# Reading an antibody interface on UPF0235 protein C4532_01160, mutation by mutation

The target, bacterial UPF0235 protein C4532_01160: MAYLQGTEQGTVVNVRVQPRSSVNGVAGVADDCLKVRVNAPPIEGAANEACRELLAKAFGIGKARVEILSGSKSRTKRILLKNLDEGTASDRIARLLQEYRPKR

The starting binder, an antibody Fv: VH: EVQLVESGGGLVQPGGSLRLSCAASGFTISSYAMHWVRQAPGKGLEWLGEIIPYYGKADYADSVKGRFTISADTSKNTAYLQMNSLRAEDTAVYYCARYFLGRNGISIGYWGQGTLVTVSS VL: DIQMTQSPSSLSASVGDRVTITCRASQDISDFFAWYQQKPGKAPKLLIYSATSLQSGVPSRFSGSGSGTDFTLTISSLQPEDFATYYCQQDYDLPYTFGQGTKVEIK

A model of the two together, with the target as the first chain:
């Protein structure tokens, strides 16, 4: 997955955040980023916390394991999922993307 | 075998500074988040902060933010807690700790023996 | 911050008793929860992680249950070496927080 990279510290995710959404949710993949929508204003603290909670839920880990490495003031962020291997991360997000997309 | 050894505790006056060390063996600290936890005499446990040594990224509890700094020297396999502007309420045993990685999740599972810091005039 | 409230703060029990300690989180933390045992002058020892998973080397008389906000540590038959202080801890979000502790004393 171009938006996931396994490391010894866990999995790094490239994320594009869309603030001020009516829903919180994973919104697909574009431009080598996992797109997410958060119901939060585009104020650093609010969007970052909404993003951390969304990713914690999406990847099935505690919020403490979601660490913003860079892009705290940007819609594009590099985020570490601490101690979550890439294979597990990929499996979890792939299922989530399938479940939340309309089937044909 | 994972081992953590704290050192550098002692008696210090209010307003003073002290640096604690946590020498790690049996693993490379660049691969794990390292934690500091303290326990005042007769009291419970208080998490102080963590560092991800590979990224140099630290997080702190509000009670010590701005006064304490967590750092790591991966070449020495050692984490540090720099404590400034010490107060009487900082008197405690200070532990360093590391994650245990289990099949069903993770938790803090490796602790040093602790080092006592006493802040008194 | 997520507050962790243990009950009781202390208890007295005899060898062989069934002991139950509870912990309540101020918000849903799923199973991101651990129990620790601490004896005087020693570092805490991890007993149970992920709410219900027994750490290696911990006797099977220890068990954990719960998810969400309510968690329980049970010692099915108290042994002399189990007289200690027990702490719950959430590891869902930073700062990590501990319960105030439950001291288990001999009756």
């Amino acid at each position: 997955m171009a938006y996931l990279q396994g490391t010894e510290q866990g999995t790094v995710v490239n994320v594009r955040v869309q603030p001020r959404s009516s829903v919180n949710g994973v919104a697909g993949v574009a431009d080598d980023c996992l797109k997410v929508r958060v119901n939060a204003p585009p104020i650093e603290g609010a969007a970052n916390e909404a993003c951390r909670e969304l990713l914690a839920k999406a990847f099935g880990i505690g919020k403490a394991r979601v660490e913003i490495l860079s892009g705290s003031k940007s819609r594009t962020k590099r985020i570490l999922l601490k101690n979550l291997d890439e294979g597990t991360a990929s499996d979890r997000i792939a299922r989530l993307l399938q479940e939340y997309r309309p089937k044909r | 075998e994972v081992q953590l050894v704290e050192s550098g505790g002692g008696l210090v006056q209010p307003g003073g500074s002290l640096r604690l060390s946590c020498a790690a063996s049996g693993f490379t600290i660049s691969s794990y988040a390292m934690h500091w936890v303290r326990q005042a005499p007769g009291k419970g446990l208080e998490w102080l902060g963590e560092i991800i040594p590979y990224y140099g990224k630290a997080d702190y509890a509000d009670s010590v933010k701005g006064r304490f700094t967590i750092s790591a020297d991966t070449s020495k396999n050692t984490a540090y807690l720099q404590m400034n502007s010490l107060r009487a309420e900082d008197t405690a045993v200070y532990y360093c700790a590391r994650y245990f990685l289990g099949r069903n999740g993770i938790s803090i599972g490796y602790w040093g023996q602790g080092t006592l810091v006493t802040v008194s005039s | 911050d997520i507050q962790m409230t243990q009950s009781p703060s202390s208890l007295s029990a005899s060898v062989g008793d069934r002991v139950t300690i509870t912990c309540r989180a101020s918000q849903d933390i799923s199973d991101f929860f651990a129990w620790y045992q601490q004896k005087p002058g020693k570092a805490p020892k991890l007993l149970i992680y992920s709410a219900t998973s027994l750490q290696s080397g911990v006797p099977s008389r220890f068990s954990g249950s719960g998810s969400g906000t309510d968690f329980t540590l049970t010692i099915s038959s108290l042994q002399p070496e189990d007289f200690a202080t027990y702490y719950c801890q959430q590891d869902y979000d930073l700062p990590y927080t501990f319960g105030q502790g439950t001291k288990v004393e001999i009756k």

Residues are numbered sequentially along each chain, not by an antibody scheme. Binder residues are labeled heavy or light, and all others belong to the target. All structures and binding effects here are computed estimates that no experiment has tested.

The heavy chain meets the target's strand residues E67, L69, L80 and K82, along with loop residues E8, Q9 and N83. The light chain lies against I61 and G62 in a loop and the helical residues R52, K63 and A64. Each candidate is made from the best design so far, the incumbent, and compared with it.

## Heavy E50Y and heavy D59R

Both acidic residues sit in CDR-H2, close to the target's like-charged E67. Heavy E50 also forms a salt bridge with K82.

The candidate scores below the starting design, and its placement on the target is uncertain. Removing acids near E67 could ease repulsion, but tyrosine cannot keep the salt bridge, and both replacements are bulky. Either mutation may be responsible.

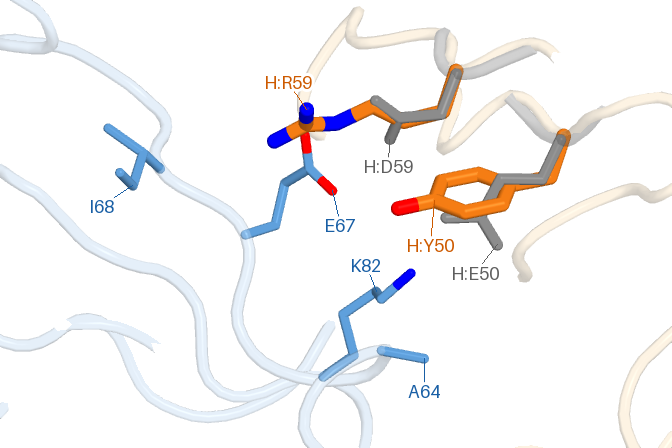
Heavy E50Y and D59R, overlaid on the incumbent's pose near A64, E67, I68 and K82, with old side chains gray, new ones orange and target residues blue. The close-ups each come from a single predicted structure, whose polar contacts are dashed; the description keeps to bonds found in a majority of the models.

## Heavy I52V and light F32L

Heavy I52, in CDR-H2, rests against E67, L80 and K82. Light F32, in CDR-L1, covers I61 and G62.

Predicted affinity falls, and no reliable binding arrangement emerges. Both mutations keep a hydrophobic side chain but shrink it, which could loosen the packing under either chain.

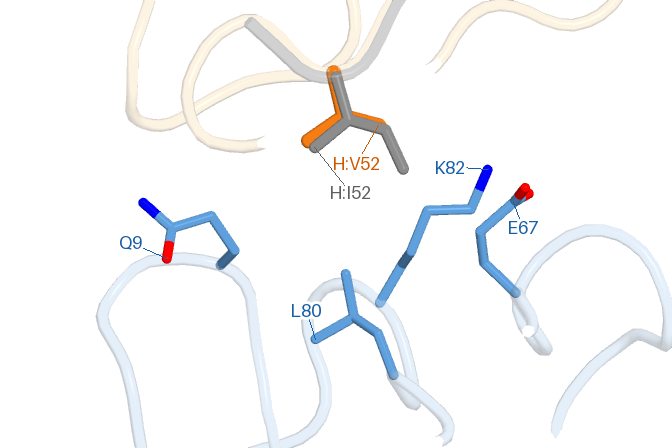
Heavy I52V, overlaid on the incumbent's pose near Q9, E67, L80 and K82.

## Light D93G

Light D93, in CDR-L3, forms salt bridges with R52 and K63 and lies against K63, although the acidic E49 is also nearby.

This candidate scores below the incumbent and cannot be placed with confidence. Glycine removes the charge and makes the backbone more flexible. The salt bridges are probably worth more than any relief from repulsion by E49.

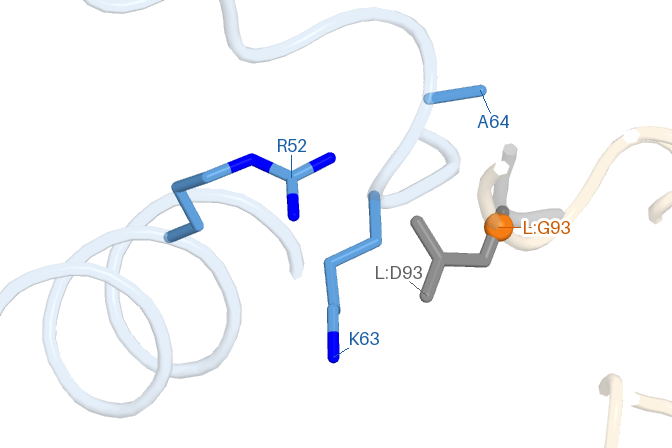
Light D93G, overlaid on the incumbent's pose near R52, K63 and A64.

## Heavy Y55S and heavy L101K

The ring of heavy Y55, in CDR-H2, lies across Q9, L69 and L80. Heavy L101, in CDR-H3, touches N83.

Together the mutations lower predicted affinity and leave the complex ill defined. Serine is too small to cover the target's leucines, while lysine brings a positive charge to a region that already holds R65 and K82. Either could be costly.

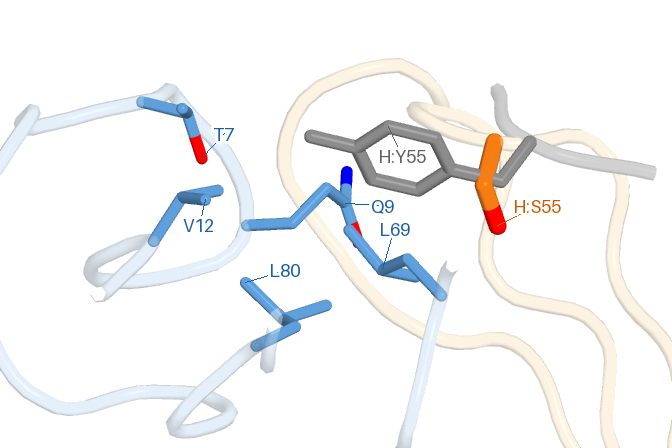
Heavy Y55S with T7, Q9, V12, L69 and L80.

## Heavy S31Y and light Y92R

Heavy S31, in CDR-H1, hydrogen-bonds to E8. Light Y92, in CDR-L3, sits against G62 and K63, and its backbone hydrogen-bonds to the backbone of K63 and A64.

The pair scores below the incumbent, with no dependable model of the interface. Arginine trades a flat ring for a positive charge beside K63, and tyrosine may be too large to reproduce the serine's bond. Their effects cannot be separated.

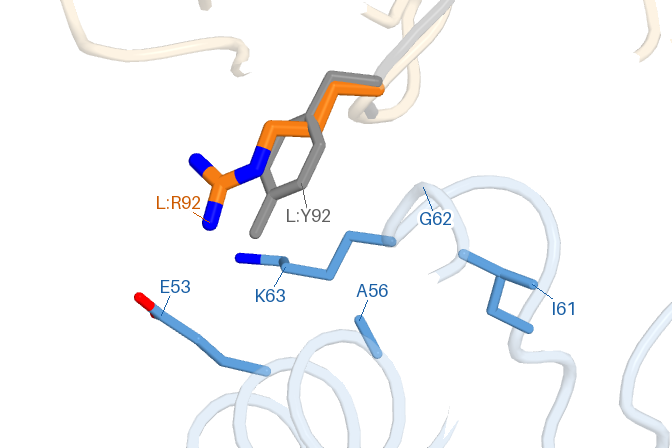
Light Y92R, overlaid on the incumbent's pose near E53, A56, I61, G62 and K63.

## Heavy S30N and heavy Y55F

Heavy S30, in CDR-H1, hydrogen-bonds to Q9 through its backbone. Heavy Y55 covers Q9, L69 and L80.

Predicted affinity rises, and this candidate becomes the incumbent. Heavy N30 keeps the backbone bond, while heavy F55 retains the tyrosine's partners and adds T7 and V12. Nearby, heavy A33 gains a backbone hydrogen bond to Q9, and heavy Y54 now touches T7. Without its hydroxyl, the ring may settle better on this largely hydrophobic patch, though the gain belongs to the two mutations jointly.

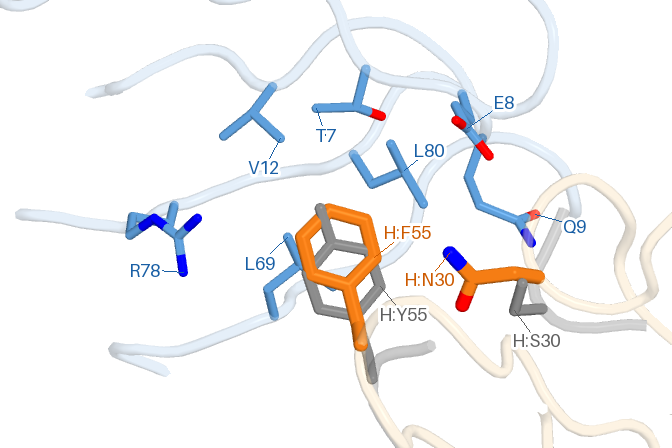
Heavy Y55F and S30N with T7, E8, Q9, V12, L69, R78 and L80.

## Heavy F55V and light D91F

Heavy F55 now spans T7, Q9, V12, L69 and L80. Light D91, in CDR-L3, only grazes A64.

The candidate scores far below the incumbent, and its docking is unresolved. Valine probably cannot span the patch that the ring covers, and a phenylalanine at light 91 may crowd its own loop.

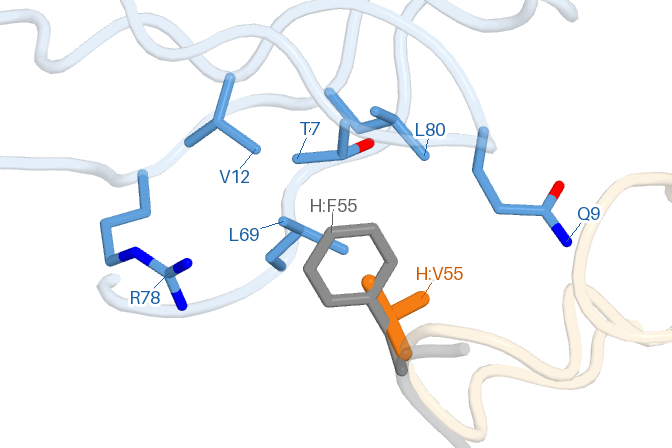
Heavy F55V, overlaid on the incumbent's pose near T7, Q9, V12, L69, R78 and L80.

## Heavy I52S

In the incumbent, heavy I52 is nestled among Q9, E67, L80 and K82.

Predicted affinity falls sharply, and no trustworthy pose remains. The loss belongs to this mutation alone. Although most of the neighbors are polar or charged, their side chains have hydrocarbon stems that a hydrophobic residue can pack against. A small, polar serine likely leaves a gap.

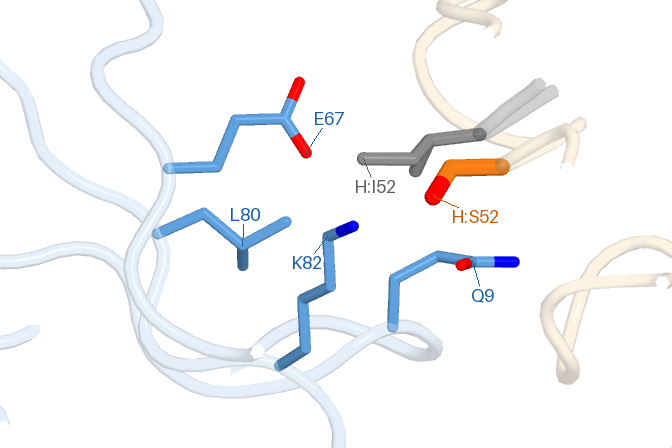
Heavy I52S with Q9, E67, L80 and K82.

## Heavy F55L and light Y92P

Heavy F55 covers the patch around L69 and L80. Light Y92 lies on G62 and K63 and pairs its backbone with that of K63 and A64.

This combination scores far below the incumbent and has no well-defined placement. Proline lacks a backbone NH and restricts the loop's shape, so it could disrupt that pairing. Leucine may also be a poor substitute for the flat ring at heavy 55.

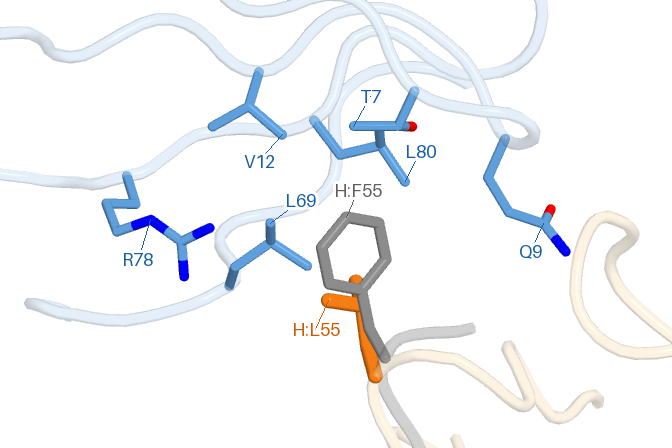
Heavy F55L, overlaid on the incumbent's pose near T7, Q9, V12, L69, R78 and L80.

## Light Y92T

Here only light Y92 changes, with its ring against G62 and K63 and its backbone bonded to K63 and A64.

The fall in predicted affinity is large, and the binding geometry becomes uncertain. Threonine can still form backbone hydrogen bonds in principle, so the tyrosine side chain itself appears to matter. Its ring may hold the loop against the target, since a glycine such as G62 leaves room for close approach.

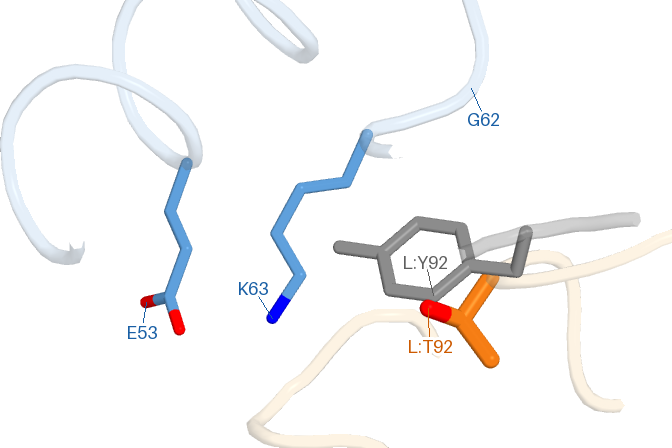
Light Y92T with E53, G62 and K63.

## Heavy I52V and light L94I

Heavy I52 contacts Q9, E67, L80 and K82, while light L94, in CDR-L3, leans on A64.

Conservative as they are, these mutations score far below the incumbent and yield no convincing complex. Valine at heavy 52 has now featured in two losses, which suggests it is too short. Isoleucine at light 94 branches closer to the backbone than leucine does and could share the blame.

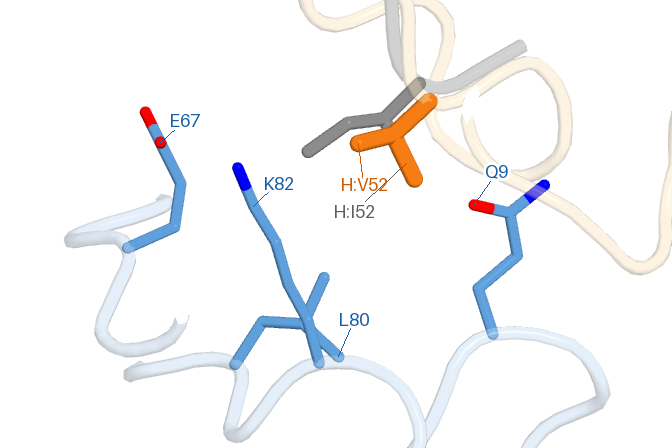
Heavy I52V with Q9, E67, L80 and K82.

## Heavy I52L and heavy D59H

Both residues face E67. Heavy I52 packs against it and against Q9, L80 and K82, while heavy D59 holds a like charge close by.

The candidate scores above the incumbent and replaces it. Heavy H59 hydrogen-bonds to E67 and packs against it, and heavy L52 keeps E67 and K82. The backbone bonds to Q9 move from heavy N30 and A33 to heavy Y32 and Y54. Replacing a repulsion with a hydrogen bond is a plausible source of the gain, but leucine, which reshapes the side chain without shrinking it, may contribute too.

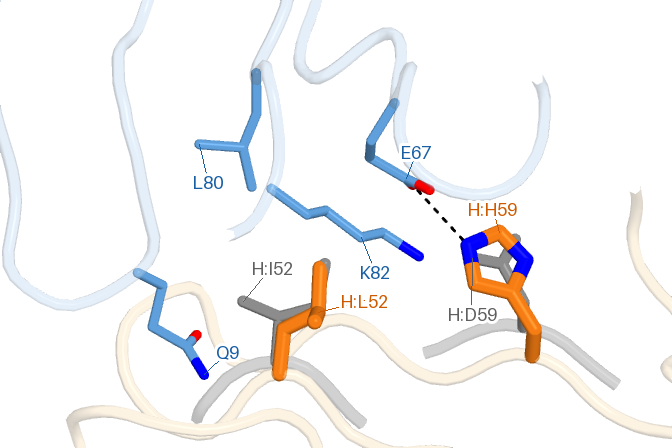
Heavy I52L and D59H with Q9, E67, L80 and K82.

## Heavy Y54L

Heavy Y54, in CDR-H2, lies over T7, E8 and Q9, with a backbone hydrogen bond to Q9.

Predicted affinity rises substantially, making this the new incumbent. Heavy L54 packs only against Q9, and heavy S31 gains a backbone hydrogen bond to N83. Meanwhile heavy N30 and S31 lose their hydrogen bonds to E8, and heavy F55 leaves T7. The contacts do not readily explain so large a gain. Perhaps the smaller side chain lets the heavy-chain loops sit with less strain.

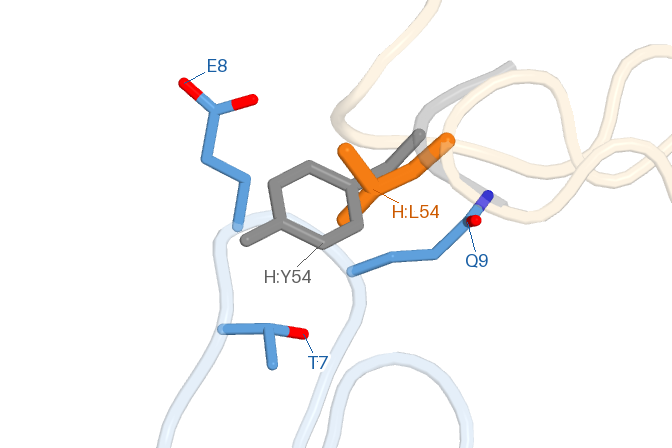
Heavy Y54L with T7, E8 and Q9.

## Heavy H59A and light Y92L

Heavy H59 hydrogen-bonds to E67 and rests on it. Light Y92, besides its packing and backbone bonds, now hydrogen-bonds to E53.

The result scores far below the incumbent, and the binder shifts on the target. Heavy A59 makes no lasting contact. Light L92 keeps the backbone bonds to K63 and A64 but loses both the E53 bond and the packing on G62 and K63. Backbone pairing alone seems insufficient, though either mutation could drive the loss.

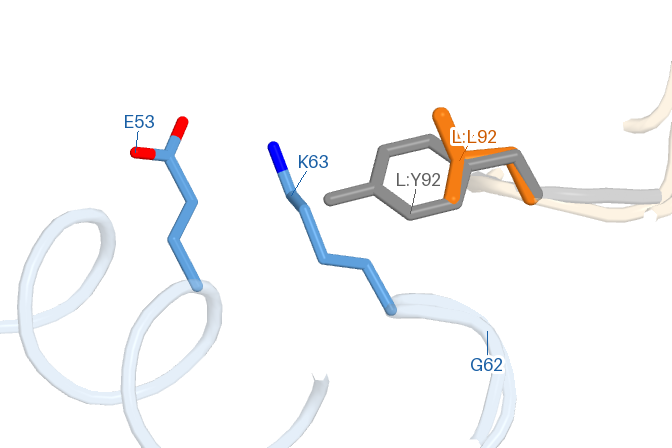
Light Y92L with E53, G62 and K63.

## Heavy N30S and heavy L52I

Both mutations restore starting residues. Heavy N30 only brushes E8 and Q9, and heavy L52 contacts Q9, E67 and K82.

Predicted affinity falls. Yet heavy I52 keeps the leucine's partners, heavy S30 and S31 hydrogen-bond to E8, and heavy L54 gains a backbone bond to Q9. These contacts do not account for the decline, and they show that extra hydrogen bonds need not improve a design.

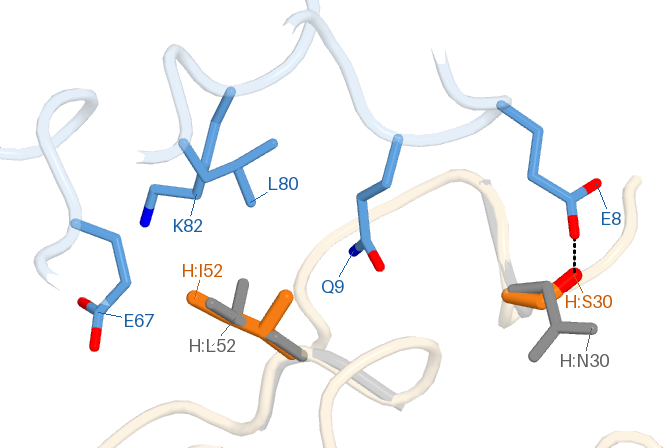
Heavy L52I and N30S with E8, Q9, E67, L80 and K82.

## Heavy S31R

Heavy S31 now reaches N83 through a backbone hydrogen bond.

The candidate scores about level with the incumbent, which stays in place. Heavy R31 keeps the bond, heavy N30 gains one to E8, and heavy L101 loses contact with N83. A contact made through the backbone can survive a change of side chain, which probably explains the tolerance.

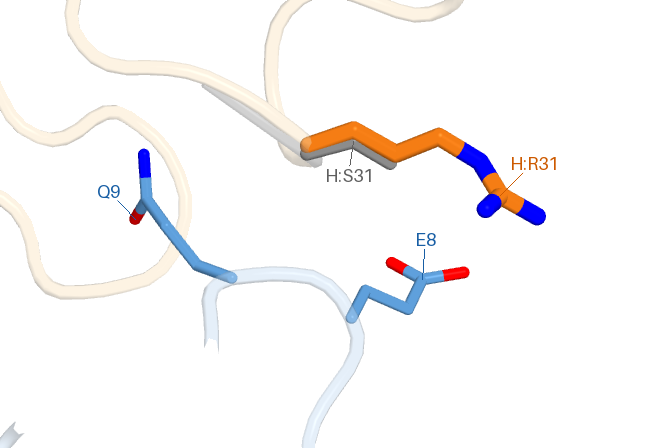
Heavy S31R with E8 and Q9.

## Heavy Y99M

Heavy Y99, in CDR-H3, makes only glancing contact with R65, K82 and N83.

Predicted affinity falls steeply, and the binder's position becomes unclear. Such slight contacts do not explain the loss. The rigid ring may support CDR-H3 or its neighbors in a way that flexible methionine cannot.

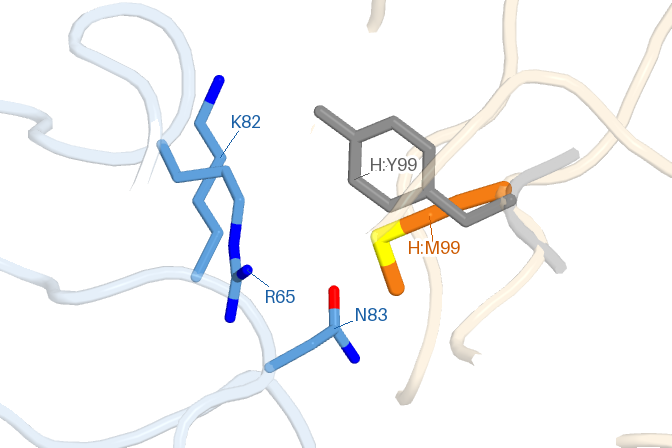
Heavy Y99M, overlaid on the incumbent's pose near R65, K82 and N83.

## Heavy E50D and heavy L52I

Heavy E50 forms a salt bridge with K82 while sitting close to E67. Heavy L52 packs against Q9, E67 and K82.

This pair scores far below the incumbent. Heavy D50 keeps the salt bridge and no longer crowds E67, and heavy I52 adds L80. Heavy N30 gains hydrogen bonds to E8 and Q9, while heavy S31 loses its bond to N83. The contacts offer little explanation. The drop exceeds that of the earlier pair containing heavy L52I, hinting that the shorter acid strains to reach K82, but heavy E50D is never tested alone.

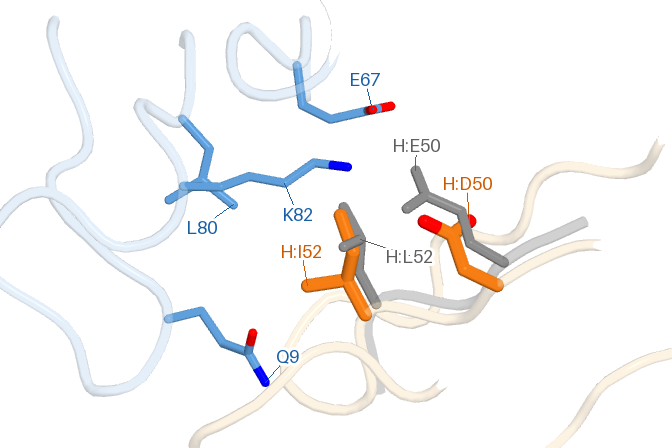
Heavy L52I and E50D with Q9, E67, L80 and K82.

## The best design

The best design is the candidate that introduces heavy Y54L: VH: EVQLVESGGGLVQPGGSLRLSCAASGFTINSYAMHWVRQAPGKGLEWLGEILPLFGKAHYADSVKGRFTISADTSKNTAYLQMNSLRAEDTAVYYCARYFLGRNGISIGYWGQGTLVTVSS VL: DIQMTQSPSSLSASVGDRVTITCRASQDISDFFAWYQQKPGKAPKLLIYSATSLQSGVPSRFSGSGSGTDFTLTISSLQPEDFATYYCQQDYDLPYTFGQGTKVEIK

It carries heavy S30N, I52L, Y54L, Y55F and D59H, with the light chain unchanged. Its predicted affinity is far above that of the starting design, and its interface is modeled with confidence.

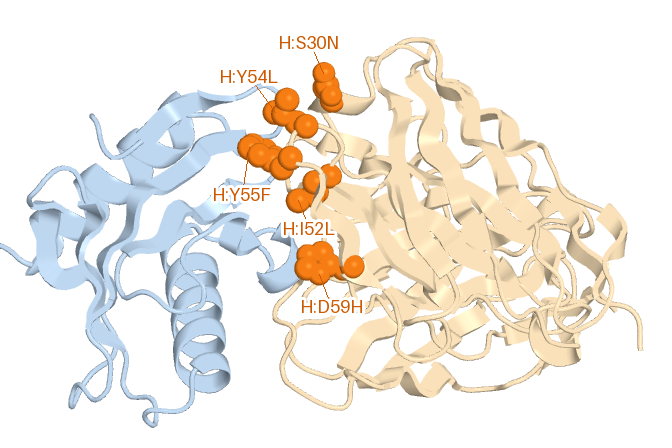
The whole final complex, with the target pale blue, the binder pale orange and side chains that differ from the start as orange spheres.

## What this target wants from a binder

On the target's strands, the predictions favor a hydrophobic CDR-H2 with well-placed polar partners. Heavy F55 covers L69 and L80, heavy L52 packs against Q9, E67 and K82, and heavy E50 pairs with K82. At heavy 59, a hydrogen-bonding histidine appears to suit E67 better than an acid does. Most of these preferences come from paired mutations, whereas the advantage of leucine over tyrosine at heavy 54, beside Q9, is shown in isolation.

On the light chain, the predictions favor tyrosine at 92 against G62, K63 and E53, and an acid at 93 for R52 and K63. Light F32 and L94 supply hydrophobic packing on I61, G62 and A64, though neither is tested alone.

The models argue against small side chains at heavy 52, nonaromatic ones at heavy 55 and light 92, and glycine at light 93. They also favor keeping heavy Y99 despite its slight contact, while heavy 31 accepts either serine or arginine. Throughout, side-chain fit appears to guide predicted affinity better than added hydrogen bonds around E8 and Q9.